Client: The target is the small subunit of assimilatory nitrite reductase (NAD(P)H) from Pseudomonadota, possibly just one domain of it: MSNLATDYPAETTPAHHEDWLPIGHLDDIPRQGARVVARPEGDDIAIFRTADDALFAIGNRCPHQGGPLDQGLVHGHRVTCPLHGWRIQLEQGEAVAPDQGCVPRFPIRRDDRGNLYVRLTPVDAVKDAPET

The starting binder is a nanobody, numbered sequentially along its chain: QVQLVESGGGLVQAGGSLKVSCAASGRTIRYYLVAWFRQAPGKEREFVSGISRGGSTDYADSVKGRFTISRDNTKNTVSLQMDSLKPEDTAVYYCAAVLLSLSTLRRPDRWVYWGQGTQVTVSS

Predicted structure:
């Protein structure tokens, strides 16, 4: 079952929001694997494709000591960091208990032709805004 | 978004040399996988050469040893030096870019951004 919640229509965004960035095609990401997209600032983004064709975009730096998550072992909806074996749950970008830590998550979508789009503003940055 | 503009095309005699350049604007080219494709009249667009973000290069067999791709991230350009040109090299040359690494460079439909092309004509 895909973890993509919705396809977003193309839309004009305010000047402080980024539009959907075309990054390539689904078929260029191996199942149970990842590809990296560079950012102007911050860590690279790892784009994971699970065996069941779910897509997840998370920061590529493991919360423990910065291991490159794109090189990790993907099983189910988790990636195992290659440095010290921390497992990161891909839906939330969070370390699996008893470990603690998180990586930023990024919006990702695909269209009906398999083209991929990402936003460079993390999803949790919006959800972590203070409540009134 | 990145915009790509090719330049440097023209008419050259067989055995001559020409350099085509791809200038990027809007975003820095350093984050992109970049390739040159070409299309002769009545033919499909074909891969010529590609260069990774890290500078690794690839060439179609028909141009290997005669063409050299290079990138200059400070000038925001990718160039193709074409030596020992043959009439069969006559085509419109296109620059293409994509952010994601590709399983193969040869498929035009996997490249996201394209320039308008520059004509190269090799006369006998």
């Amino acid at each position: 079952m895909s973890n993509l919640a919705t396809d977003y229509p193309a839309e004009t965004t305010p000047a402080h929001h980024e539009d959907w960035l075309p990054i390539g095609h689904l078929d260029d990401i191996p199942r149970q694997g990842a590809r990296v997209v560079a950012r102007p600032e911050g860590d690279d983004i790892a784009i994971f494709r699970t065996a069941d064709d779910a897509l997840f975009a998370i920061g590529n730096r493991c919360p423990h000591q910065g291991g490159p998550l794109d090189q990790g072992l993907v099983h189910g909806h988790r990636v195992t960091c290659p440095l010290h074996g921390w497992r990161i749950q891909l839906e939330q970008g969070e370390a699996v208990a008893p470990d603690q830590g998180c990586v930023p998550r990024f919006p990702i979508r695909r269209d009906d032709r398999g083209n991929l789009y990402v936003r460079l503003t993390p999803v949790d940055a919006v959800k972590d805004a203070p409540e009134t | 978004q990145v915009q790509l503009v090719e330049s440097g095309g023209g008419l050259v005699q067989a055995g001559g040399s020409l350099k085509v350049s791809c200038a990027a604007s809007g975003r820095t080219i350093r984050y992109y996988l970049v390739a040159w494709f070409r299309q002769a009249p009545g033919k499909e667009r074909e891969f010529v050469s590609g260069i990774s973000r890290g500078g690794s290069t690839d060439y179609a067999d028909s141009v290997k040893g005669r063409f050299t791709i290079s990138r200059d991230n400070t000038k925001n350009t990718v160039s193709l030096q074409m030596d020992s040109l043959k009439p069969e090299d006559t085509a419109v040359y296109y620059c293409a870019a994509v952010l994601l690494s590709l399983s193969t460079l040869r498929r035009p439909d996997r490249w996201v951004y394209w320039g308008q092309g520059t004509q190269v004509t090799v006369s006998s």

Where does it sit?

Consultant: Every structure and outcome here is a computed prediction, untested by experiment. The site includes the target's L21–H25 strand, helical D27 and D28, and the strand and loop from R35 to P40. The binder reaches it mainly through CDR3, with help from CDR1.

Client: The starting nanobody is our working design. Should the combination V98A, S101T and R110T be avoided?

Consultant: Yes, predicted binding drops sharply, with no reliable pose. In CDR3, V98 and S101 only graze the target, whereas R110 rests against target H25 and forms salt bridges with D27 and D28. Losing those bridges is a plausible cause, but this round cannot separate the mutations.

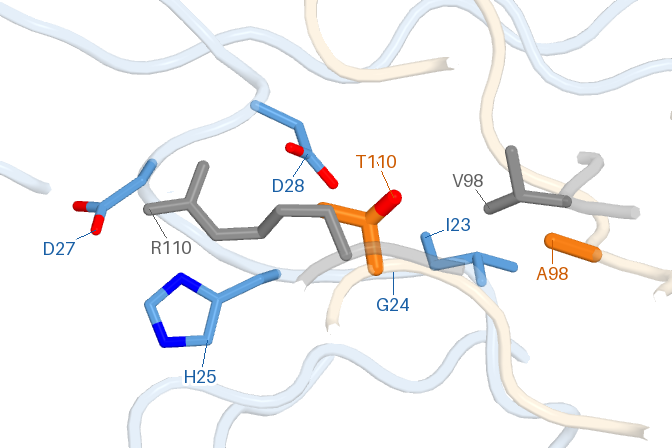
R110T and V98A near target I23, G24, H25, D27 and D28, with old side chains gray, new ones orange and target residues blue. Only one of the repeated predictions is pictured each time, with dashes for its possible hydrogen bonds; some don't hold up in repeat predictions, and the text doesn't count them.

Client: Would the S103R variant bind less well than the working design?

Consultant: No, it is predicted to bind about as well, so serine stays. S103 hydrogen-bonds to target D28 through both backbone and side chain. Arginine keeps the backbone bond and reaches the backbone of target D27, but its charge lies near target R35, which may cancel any gain.

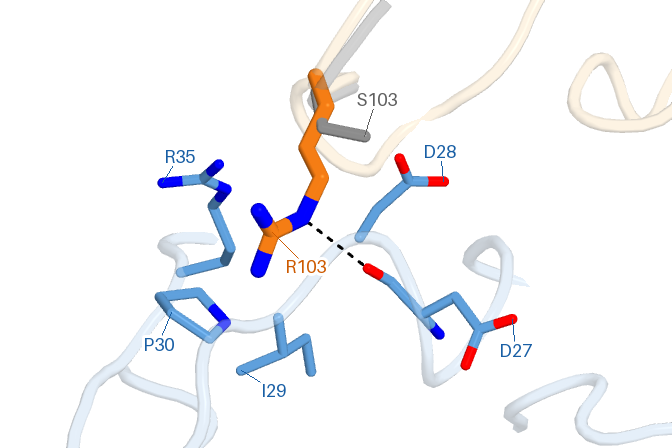
S103R beside target D27, D28 and R35.

Client: Does R110K weaken binding?

Consultant: Yes, greatly, in the prediction. Lysine keeps the positive charge, yet no dependable pose emerges. Charge alone seems insufficient: arginine's longer reach and broad guanidinium group may be what engages target D27 and D28 together.

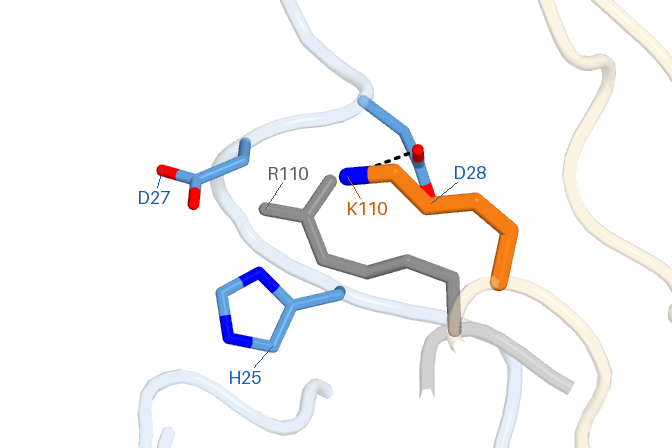
R110K with target H25, D27 and D28.

Client: If the working design acquires R110Y, which way does binding move?

Consultant: Downward, the prediction says. Tyrosine lies against target D27 and D28 but cannot form salt bridges. New contacts elsewhere, including a backbone hydrogen bond between binder S101 and target V36, apparently fail to compensate.

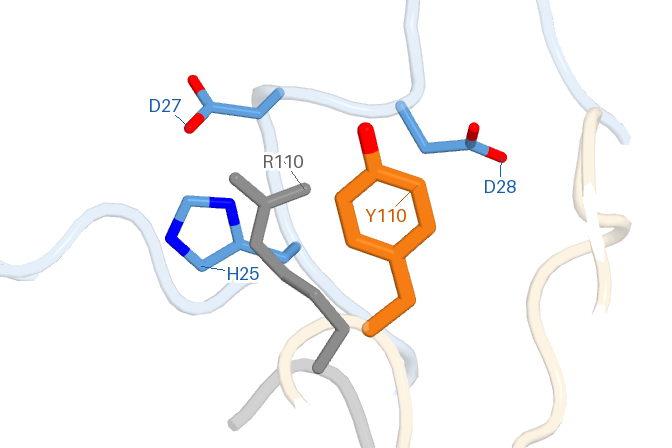
R110Y with target H25, D27 and D28.

Client: Is binding preserved, improved or reduced following V98T?

Consultant: Reduced, as modelled. Valine skims target I23 and G24, while threonine hydrogen-bonds to the I23 backbone. Other contacts appear too, but binder S103 loses its bonds to target D28, and binder R110 leaves target H25. The polar side chain may shift the loop unfavorably.

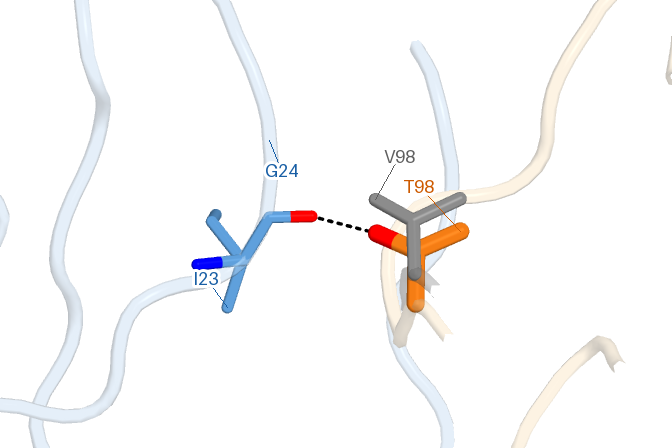
V98T beside target I23 and G24.

Client: Should V98T, S101R and V112W together be avoided?

Consultant: Yes, expected binding falls steeply, and the binder has no trustworthy placement. V112 normally sits against target P22, and S101 lies near target R35. Tryptophan might crowd the former and arginine repel the latter, though V98T is already unfavorable alone.

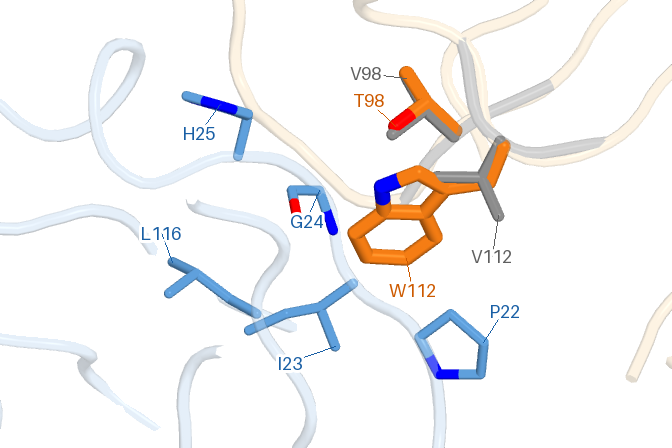
V112W and V98T laid onto the earlier pose, near target P22, I23, G24, H25 and L116.

Client: Would V112M bind less well than the working design?

Consultant: Yes, less well, by prediction. Methionine keeps valine's contact with target P22 and adds G24, so the contacts don't explain the decline.

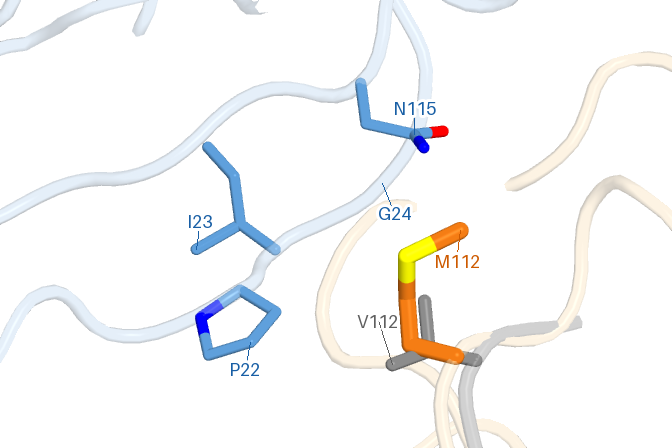
V112M near target P22, I23 and G24.

Client: Does S103G weaken binding?

Consultant: Yes, modelled binding is far weaker, and the pose becomes uncertain. Glycine removes the hydroxyl that bonds to target D28, but so does the tolerated arginine. Extra flexibility in CDR3 is therefore a likelier explanation.

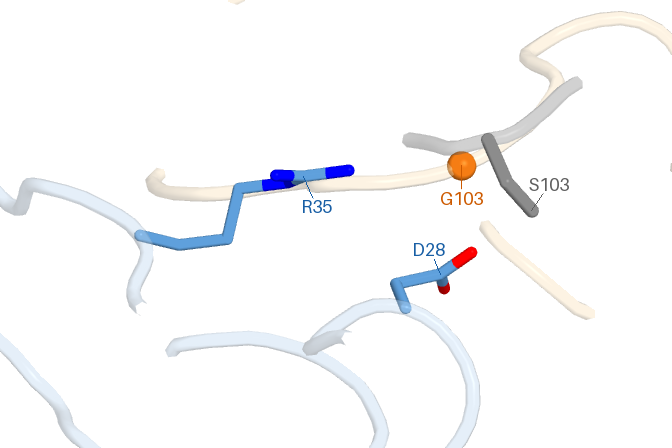
S103G laid onto the earlier pose, beside target D28 and R35.

Client: Suppose the working design takes on L100Y. Where does binding go?

Consultant: Far downward in the prediction, with no convincing pose. L100 nestles among target I23, G24, I29 and R35, and its backbone hydrogen-bonds to that of I23. A larger, more polar tyrosine probably cannot fit there while preserving that pairing.

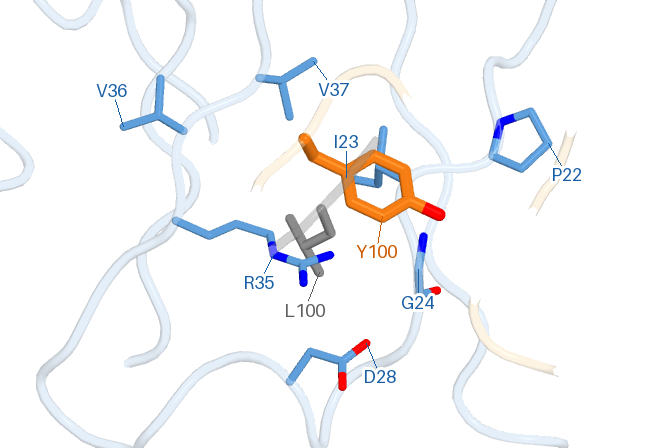
L100Y among target I23, G24, D28, R35 and V37.

Client: Is binding preserved, improved or reduced after Y31H, V98A and Y113F?

Consultant: Greatly reduced, as computed, leaving no pose to interpret. In the working design, Y31 of CDR1 lies on the target's A38–P40 loop, V98 brushes the I23 strand, and Y113 touches target P22. Any of these mutations could be responsible.

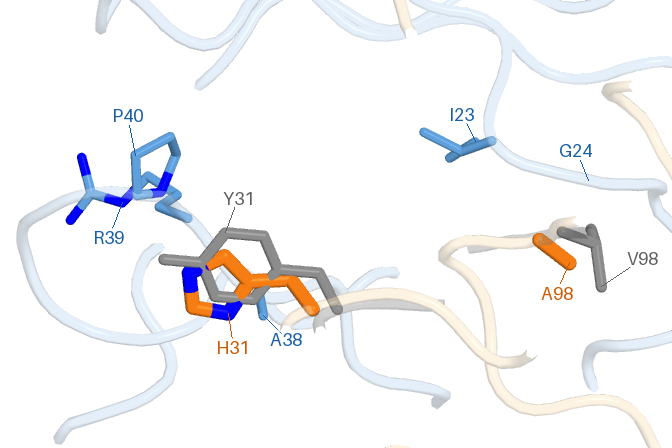
Y31H and V98A with target I23, G24, A38, R39 and P40.

Client: Should V112A be avoided?

Consultant: Yes, predicted binding drops. Alanine loses the contact with target P22. Since the longer methionine also fares worse, valine's compact, branched shape may suit this position.

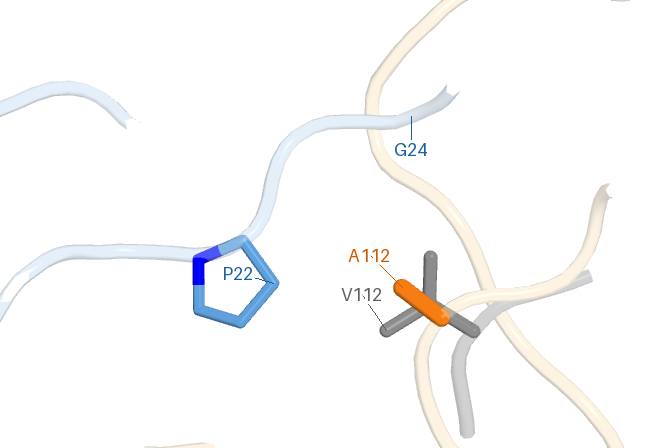
V112A near target P22 and G24.

Client: Would S101H bind less well than the working design?

Consultant: No, it is expected to do about as well. Serine only brushes target D28 and R35. Histidine hydrogen-bonds to R35 through its backbone, with no evident benefit, so the working design remains the starting sequence.

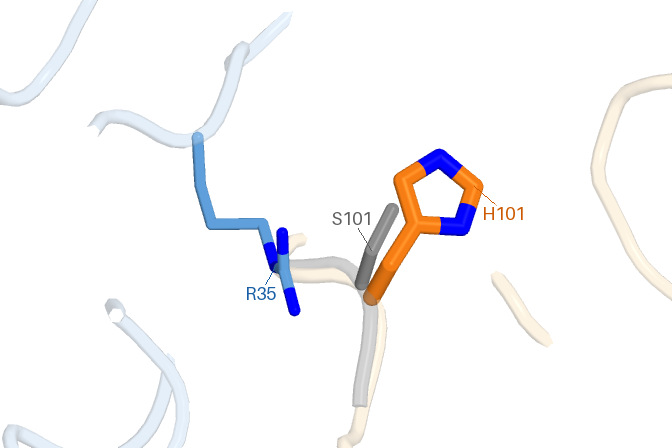
S101H beside target R35.

Client: Does Y31L weaken binding?

Consultant: No, it greatly strengthens predicted binding and enters the working design. Leucine covers the same target residues as tyrosine: A38, R39 and P40. Binder R30 now touches target P40 and bonds to its backbone, and binder R53 in CDR2 meets target A38, although binder S103 loses a hydrogen bond to target D28. The smaller nonpolar side chain may let its neighbors settle closer to the target loop.

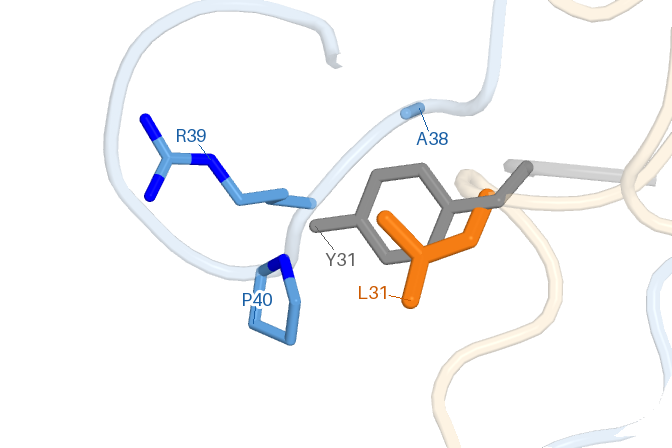
Y31L against target A38, R39 and P40.

Client: If this working design acquires L99I, which way does binding move?

Consultant: Downward, as predicted, so leucine stays. Isoleucine keeps the contacts with target L21 and I23 and adds V37. At target D28, binder S103 regains a hydrogen bond while binder R110 loses its packing. Branching nearer the backbone may nudge CDR3, but the contacts give no clear cause.

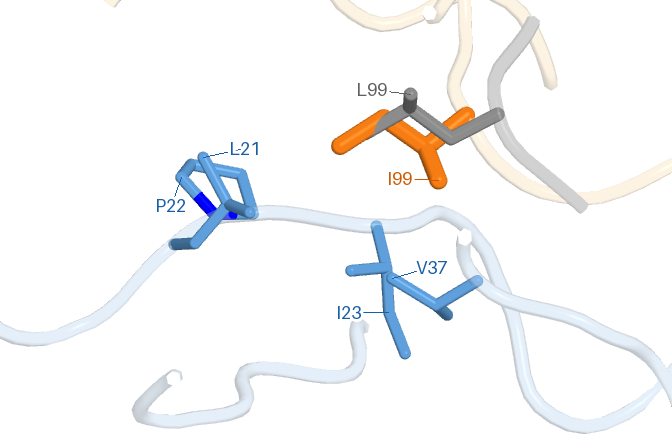
L99I with target L21, P22, I23 and V37.

Client: Is binding preserved, improved or reduced following S101T, R110P and V112G?

Consultant: Severely reduced in the prediction, with no settled pose. S101 and V112 touch the target only lightly in the working design, whereas R110 bridges target D27 and D28. Proline removes that charge, and both proline and glycine could reshape the loop, so blame can't be assigned to one mutation.

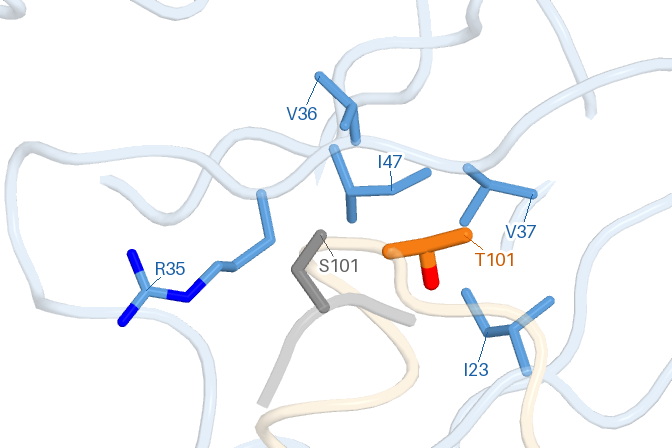
S101T laid onto the earlier pose, near target I23, R35, V36, V37 and I47.

Client: Should T104S be avoided?

Consultant: Not necessarily; it is predicted to be neutral, and isn't carried forward. Neither side chain holds a lasting contact with the target. Binder R30 stops resting on target P40, at no apparent cost.

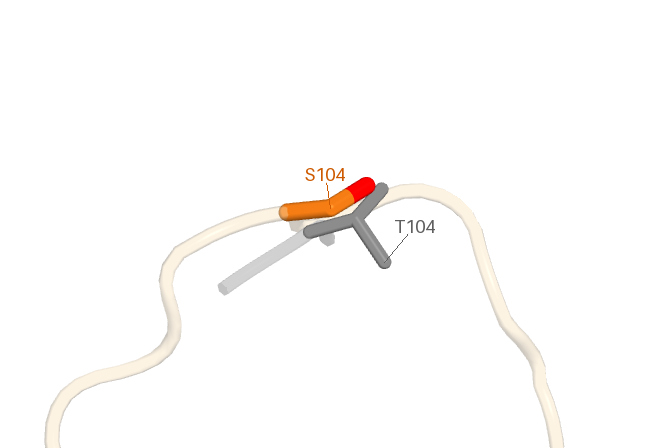
T104S, with no target residue close enough to draw.

Client: Would W111Y bind less well than the working design?

Consultant: No, it is predicted to bind better, and joins Y31L. Neither residue steadily touches the target, so contacts don't account for the gain. A smaller aromatic ring next to binder R110 might help CDR3 hold its shape.

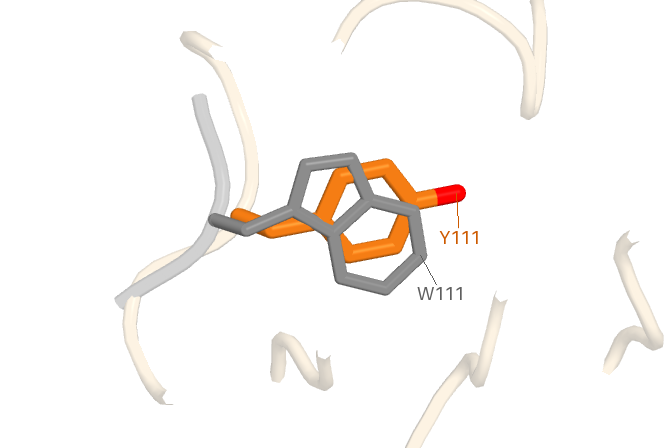
W111Y, with no target residue near enough to show.

Client: Do Y32F, L33I and S103P together weaken binding?

Consultant: No, they strengthen modelled binding, and all are kept. CDR1 positions 32 and 33 make no persistent target contact before or after. S103 by now merely grazes target R35, whereas proline presses against both D28 and R35. Binder R110 also meets target H25, and binder Y113 bonds to the backbone of target P22, which binder Q1 no longer touches. Proline may stiffen CDR3, consistent with glycine's poor showing, but no round isolates it.

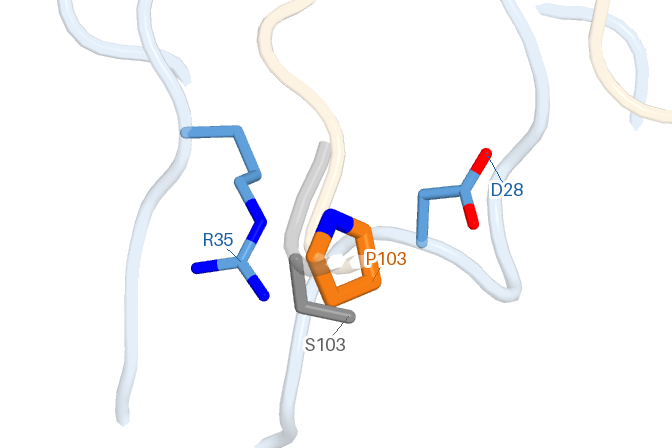
S103P beside target D28 and R35.

Client: Which design comes out best overall?

Consultant: The one carrying Y31L, Y32F, L33I, S103P and W111Y. It is predicted to bind far better than the start, with a confidently modelled interface: QVQLVESGGGLVQAGGSLKVSCAASGRTIRLFIVAWFRQAPGKEREFVSGISRGGSTDYADSVKGRFTISRDNTKNTVSLQMDSLKPEDTAVYYCAAVLLSLPTLRRPDRYVYWGQGTQVTVSS

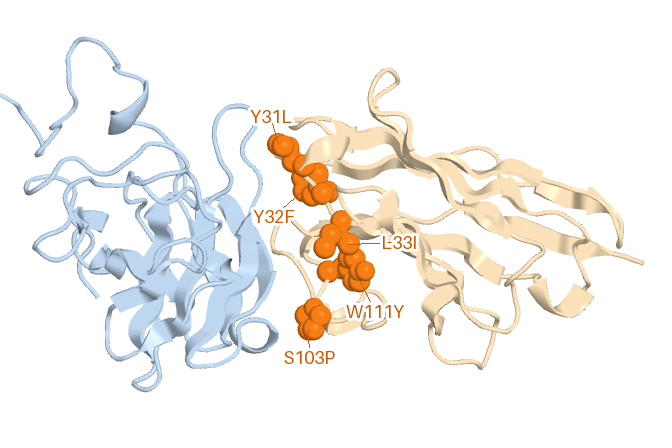
The whole final complex, with the target pale blue, the binder pale orange and side chains that differ from the start as orange spheres.

Client: What does this target want from a binder?

Consultant: The predictions favor a nonpolar center in CDR3, with L99 against target L21 and I23, and L100 fitted among target I23, G24, I29, R35 and I47. Backbone hydrogen bonds tie binder L100 to target I23 and binder S101 to target V36. For the target's acidic D27 and D28, they favor arginine at binder position 110, where even lysine fails to substitute. On the target's A38–P40 loop, they strongly prefer leucine to tyrosine at binder position 31, supported by binder R30 and R53.

They also favor keeping binder V98 and V112, placing tyrosine at 111, and taking P103 together with F32 and I33. They argue against tyrosine at 100, isoleucine at 99 and glycine at 103. Extra contacts alone are a poor guide, since V98T, V112M and L99I each add some and still lower predicted binding.